Tuning a nanobody against a YdhG-like domain

The target is a bacterial YdhG-like domain-containing protein.

Target sequence: MTNRNPDVDAWFATYENPQKDLVQAVRNVMLAADSRLGEVIKWKAPTFVYKGNVASFFPRATRHVTLMFHTGASLPDPQGIFSGEGETGRSVQIADRADLDAKSEALQGLVRAWIAARDGSN

Starting nanobody sequence: EVQLVESGGGLVQPGGSLTLSCAASGFTSSNAIEAWYRQAPGKKRELVAAIYPDGFILYMDSVKGRFTISRDNAKNSVYLQMNSLRAEDTAVYYCARIELGRRAKYSWGQGTLVTVSS

A model of the two together, with the target as the first chain:
């Protein structure tokens, strides 16, 4: 994938969490949504970016993988995978590989909606 | 203001087919997700299918392989082809348009009833 960043690979090399393999699987689902989606390290965590910060992993979670969508309240969530009720942020929690498979298309929809909103046209 | 008008609902036997249509007018932006939702009695409204501005399509799991969403941009219309209908597909079906920008803006149709009964 051309949108992969070696700094994020380096972060994973030292990352210790029972969910590490699932975090990598979620990362791959997100990057596959659109080649324009990038990734960087921000707040000591992998963060997806496209004309702004899309989402960051919460790396300390051990019972499920958590993605924090910093302005997720502004995104449509047609399949209803967001949790949280704050004015700006939302999160997605993924418990295991089967849960990731069930949510993969919805995650990619969030990325595509973000890109469409930031580009302002099709 | 955005107006969405659904049509094509009705009574059908299990295993049957229906096509729902949604005609949209009054919108100012083509940058939108176009979707079908449904609500069965006593249940929450749920997504059935969506088309994103770039052509990406989502379906709920229980309708995959049986339902097809499509759109005709020249007619400002969205369609839902429903095949192999089951009793659990009985619901009011709503067309939705979700305009994208700083904040998503939802517009809804009035709904069209689909009843699947033998």

All structures and effects described here come from computation, not from experiment.

The first candidate carries N31I, which is predicted to make the nanobody bind the target better. In CDR1, N31 hydrogen-bonds to the backbone of target A116, whereas isoleucine rests against target G120. Elsewhere, binder Y37 and Y106 gain hydrogen bonds to the backbones of target P78 and D77, and binder D54 no longer sits near the like charge of target D34, so the benefit may be partly indirect. This candidate becomes the current lead.

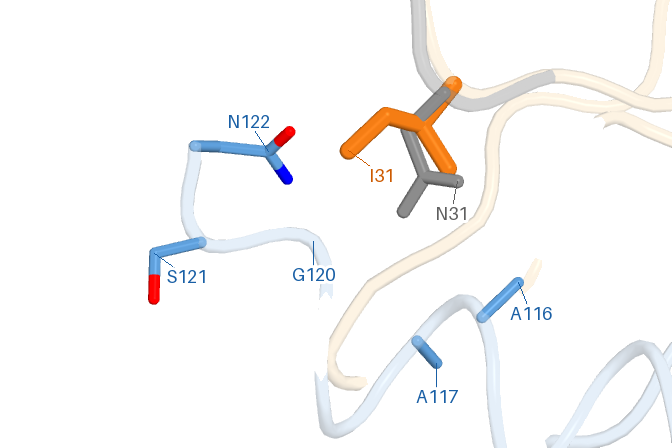
N31I, with the old side chain in gray, the new one in orange, and target residues including A116, A117 and G120 in blue. Only one of the repeated predictions is pictured each time, with dashes for its possible hydrogen bonds; some don't hold up in repeat predictions, and the text doesn't count them.

The Y52K substitution greatly reduces predicted affinity. Y52, in CDR2, lies against target G109, and with lysine the binder cannot be placed reliably. A glycine leaves a shallow opening on a helix, which a flat ring probably covers better than a flexible, charged chain. Y52 stays.

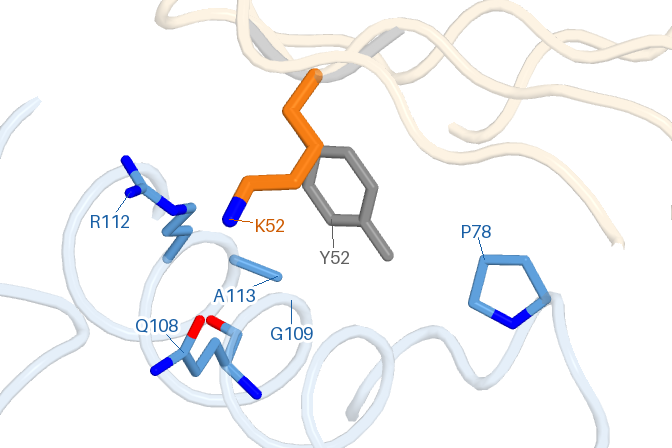
Y52K laid onto the earlier design's pose, near target G109, R112 and A113.

According to the structural model, I31K sharply decreases binding. Lysine trades the contact with target G120 for hydrogen bonds to the backbones of target A116 and D119. These bonds may not repay the cost of taking a charged group out of water and giving up a nonpolar contact. I31 is retained.

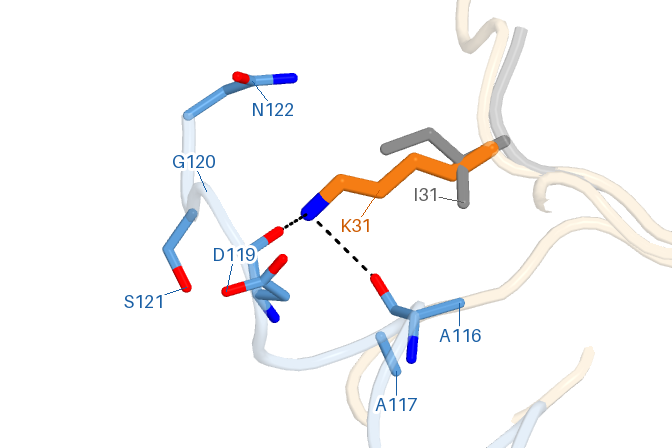
I31K beside target A116, D119 and G120.

With L58F, the binder is expected to bind much less tightly. L58, in CDR2, leans against target E105, while the phenylalanine variant has no dependable bound arrangement. The rigid ring may fit poorly, though there are no new contacts to confirm this. The current lead keeps L58.

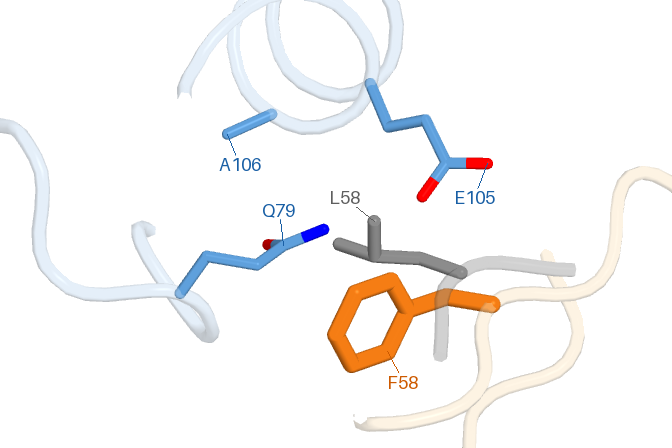
L58F with target Q79, E105 and A106.

R102G is predicted to make the nanobody bind worse. This CDR3 position only grazes target S74 with either residue, so the contacts do not explain the loss. Glycine may leave the binder's loop too flexible. The substitution is dropped.

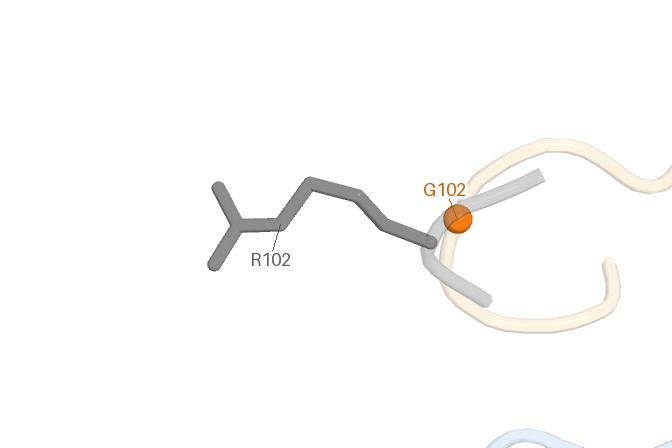
R102G, with no target residue close enough to be drawn.

The L100F substitution enhances predicted affinity. Both side chains reach from CDR3 to target P76, A113 and A117, a nonpolar patch where a loop meets a helix, and the larger ring plausibly fills it more fully. Binder I33, A50 and Y52 also come into contact with target P78, although binder A104 loses its backbone hydrogen bond to target S74. L100F joins N31I in the current lead.

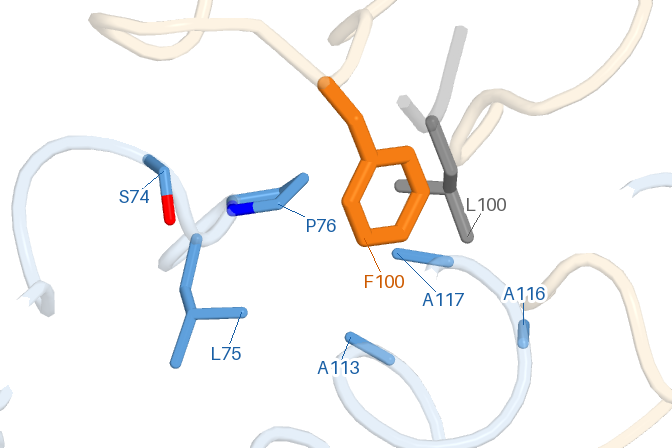
L100F among target P76, A113, A116 and A117.

In the model, A104I increases binding. In the current lead, A104 of CDR3 touches target P76 and shares a backbone hydrogen bond with target A73. Isoleucine instead lies along target S74, L75 and P76, and this broader cover of the loop likely outweighs the lost bond. Binder F56 and F100 add contacts with target Q108 and A116, respectively, while binder A50 and Y52 leave target P78 and binder I98 leaves target P76. A104I is carried forward.

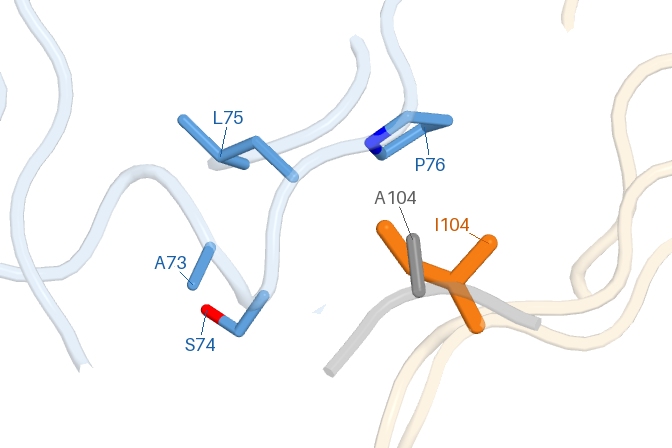
A104I alongside target A73, S74, L75 and P76.

With R102H, the binder is expected to bind about as tightly as before. R102 now has no lasting contact with the target, and histidine merely brushes target S74. Since histidine is tolerated where glycine was not, loop shape may matter more here than positive charge. The current lead is unchanged.

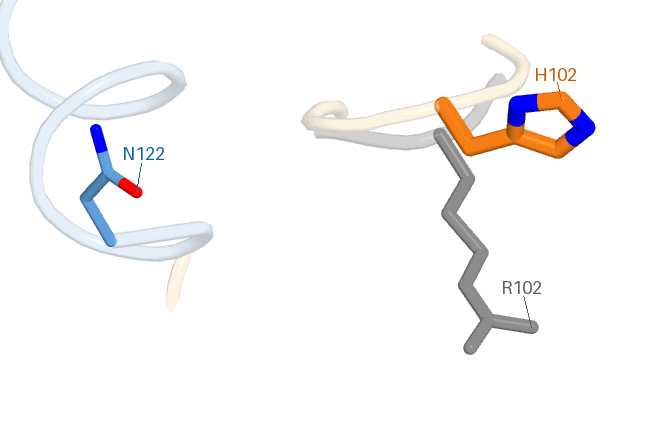
R102H with target N122.

Y52N is predicted to make the nanobody bind far worse. The tyrosine now covers target G109 and A113, but asparagine holds no stable contact. The binder also shifts, separating its Y37, L58 and M60 from target P78, A106 and Q79, respectively. The ring seems to help set the orientation of the whole nanobody, and it is kept.

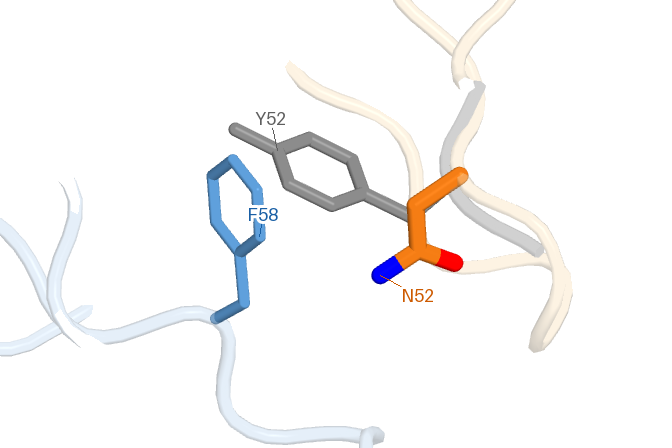
Y52N, with the old binder laid onto the new pose and the target's F58 drawn.

The F56D substitution greatly reduces computed affinity. F56, in CDR2, spreads across target E105, Q108, G109 and R112. Aspartate reaches only R112, forming a salt bridge, and binder Y52, P53 and D54 each lose some contact with the same helix. A charge pair appears to be poor compensation for a broad aromatic surface. F56 remains.

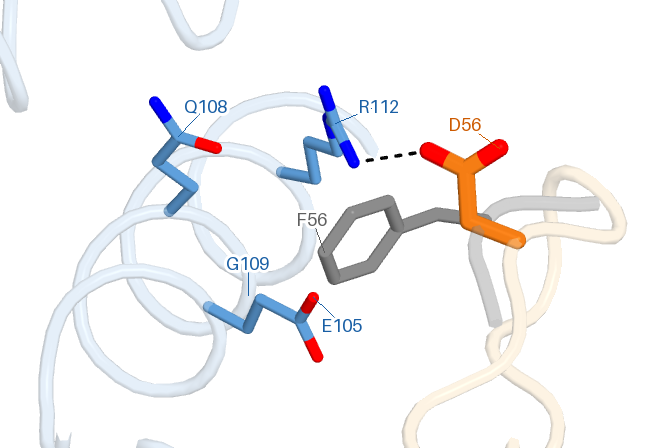
F56D facing target E105, Q108, G109 and R112.

According to the model, F100L sharply decreases binding. F100 nestles among target P76, A113, A116 and A117, and restoring leucine leaves no trustworthy placement of the binder. Earlier designs did dock with leucine, so the size of the loss may depend on the I104 now present in the same loop. The current lead keeps F100.

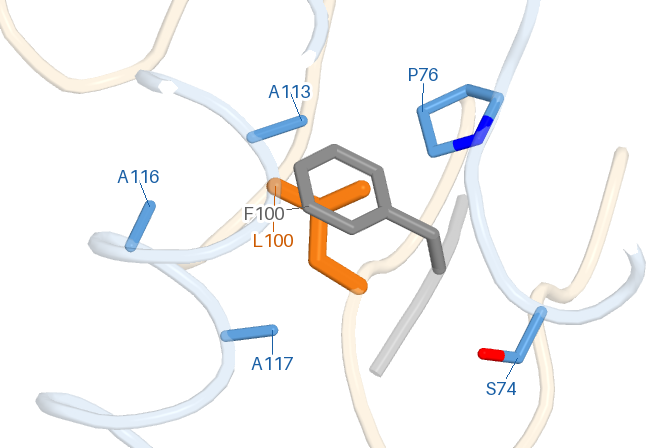
F100L near target P76, A113, A116 and A117.

With L58Y, the binder is expected to bind much less tightly. Leucine touches target E105 and A106, whereas tyrosine meets target Q79 and E105. Binder Y52 gains a hydrogen bond to target Q79 but leaves target A113, and binder Y37 and F56 lose their close fit against target P78 and E105. The bulky ring seems to disturb its neighbors, and it is not adopted.

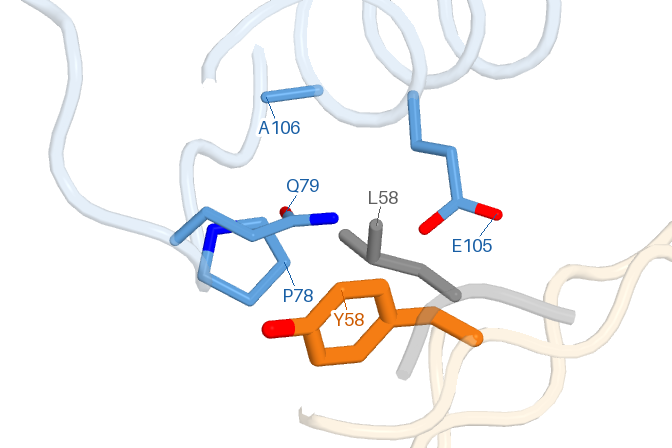
L58Y with target P78, Q79, E105 and A106.

D54W makes the nanobody bind far worse in the prediction. D54, in CDR2, forms a salt bridge with target R112. Tryptophan touches target R112 and A113 but cannot pair with the charge, and binder Y52, P53 and F56 each give up some contact with the helix. Gains elsewhere, including a hydrogen bond from binder Y106 to the backbone of target D77, apparently fall short of making up for this. D54 stays.

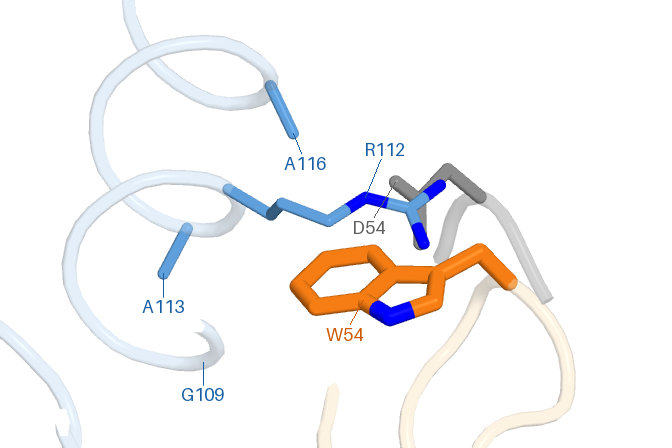
D54W beside target G109, R112, A113 and A116.

The Y52A substitution strongly reduces predicted affinity. Alanine removes the ring that covers target G109 and A113, and no convincing complex emerges. Because a small, uncharged residue fares as badly as lysine and asparagine, loss of the tyrosine surface is the likeliest shared cause. The candidate is set aside.

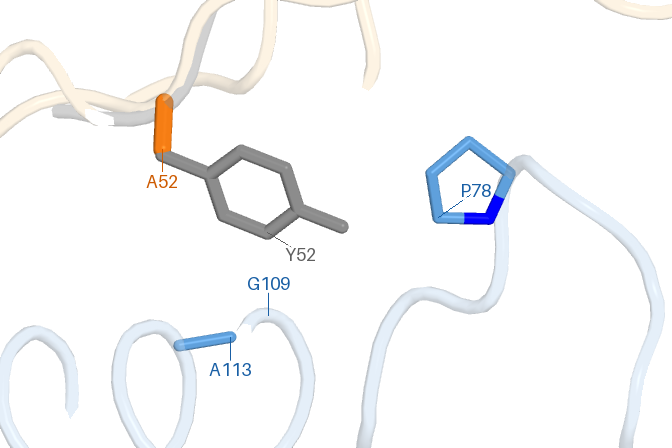
Y52A laid onto the earlier design's pose, near target P78, G109 and A113.

In the model, L58F, now made on a lead containing F100 and I104, decreases binding. The loss is plain, though smaller than on the earlier lead. Like tyrosine, phenylalanine exchanges target A106 for Q79, with the same losses at binder Y37, Y52 and F56. That resemblance points to the ring itself as a source of trouble. L58 is retained.

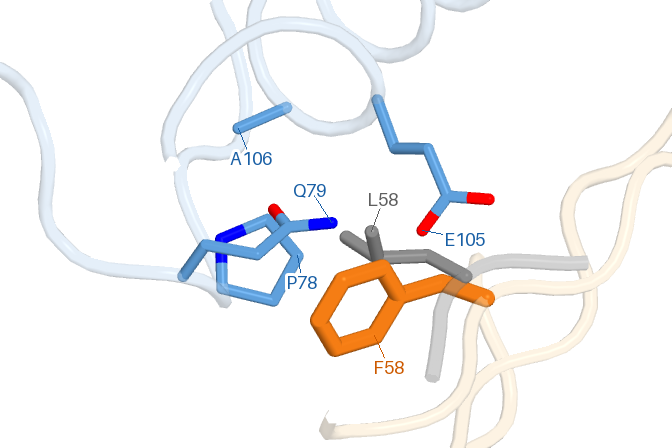
L58F among target P78, Q79, E105 and A106.

With I33F, the binder is expected to bind far less tightly. I33, in CDR1, sits against target P76 and P78, and the variant cannot be docked with any certainty. Both side chains are hydrophobic, so size or shape is the probable obstacle beside these rigid prolines. I33 stays.

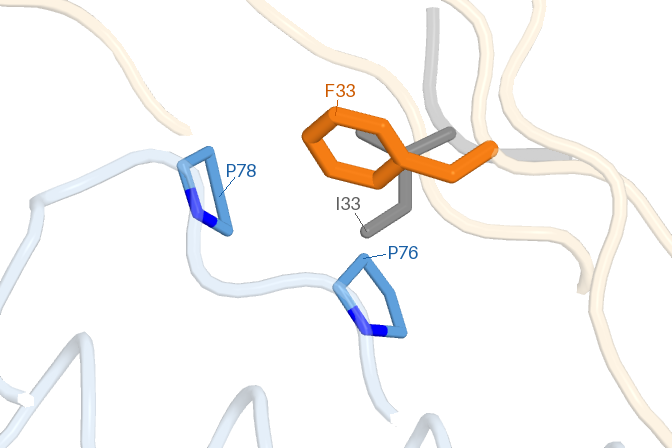
I33F next to target P76 and P78.

L58T is predicted to make little difference to binding. Threonine keeps the contact with target E105, gives up A106 and hydrogen-bonds to target Q79, as binder Y52 now does too. Meanwhile, binder Y37 lets go of target P78, binder F56 leaves target E105, and binder D54 nears the like charge of target D34. The gains and losses seem to cancel, and the current lead stands.

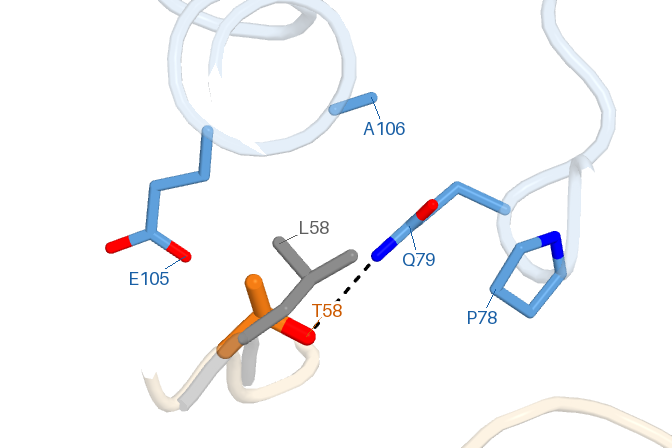
L58T with target P78, Q79, E105 and A106.

The F56E substitution greatly reduces modelled affinity. Glutamate touches target R112 but loses the ring's contacts with target E105, Q108 and G109, and binder Y52 slips off target A113. As with aspartate, an acidic side chain seems unable to cover this face of the helix, and target E105 may repel it as well. F56 is kept.

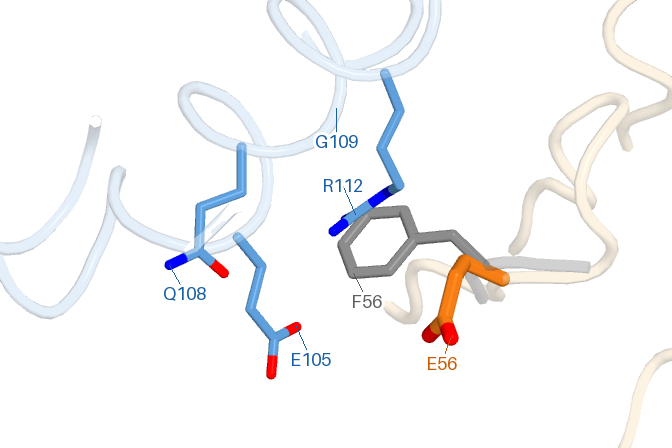
F56E facing target E105, Q108, G109 and R112.

The best design overall combines N31I, L100F and A104I. It is predicted to bind far better than the starting nanobody, and its interface is modelled with confidence.

Final sequence: EVQLVESGGGLVQPGGSLTLSCAASGFTSSIAIEAWYRQAPGKKRELVAAIYPDGFILYMDSVKGRFTISRDNAKNSVYLQMNSLRAEDTAVYYCARIEFGRRIKYSWGQGTLVTVSS

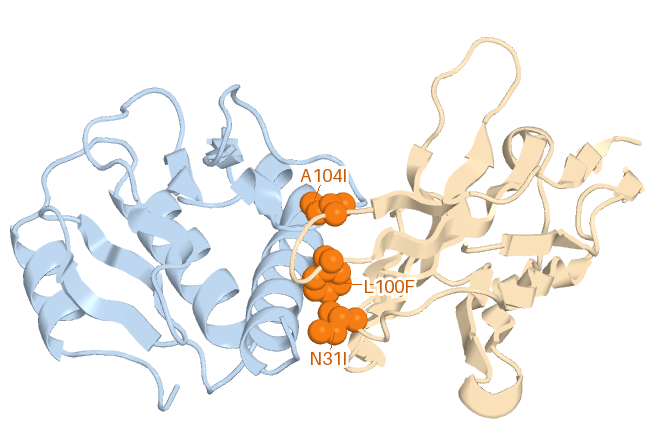
The final complex, with the target in pale blue, the binder in pale orange, and the side chains that differ from the start as orange spheres.

The predictions favor a binder that lays well-fitted nonpolar side chains over both the target's P76 to Q79 loop and its helix from E105 to A117. At binder position 100 they favor phenylalanine, which bridges the two, and at positions 33 and 104 isoleucine, which follows the loop. Binder Y37, L47, M60 and I98 also contact that loop, though they are untested. Isoleucine is preferred to asparagine or lysine at binder position 31, perhaps indirectly, since it is not among the final contacts.

Along the helix, the predictions favor the aromatic rings of binder Y52 and F56 around target G109, with the acidic binder D54 paired to target R112. Binder K64, also untested, forms a salt bridge with target E105. Binder position 58 suits a modest side chain such as leucine or threonine, and position 102 accepts arginine or histidine.

The changes to avoid in the binder, by these predictions, are aromatic rings at 33, 54 or 58, lysine, asparagine or alanine at 52, acids at 56, a return to leucine at 100, and glycine at 102. On this surface, new hydrogen bonds or salt bridges that come at the expense of nonpolar contact are predicted at best to break even.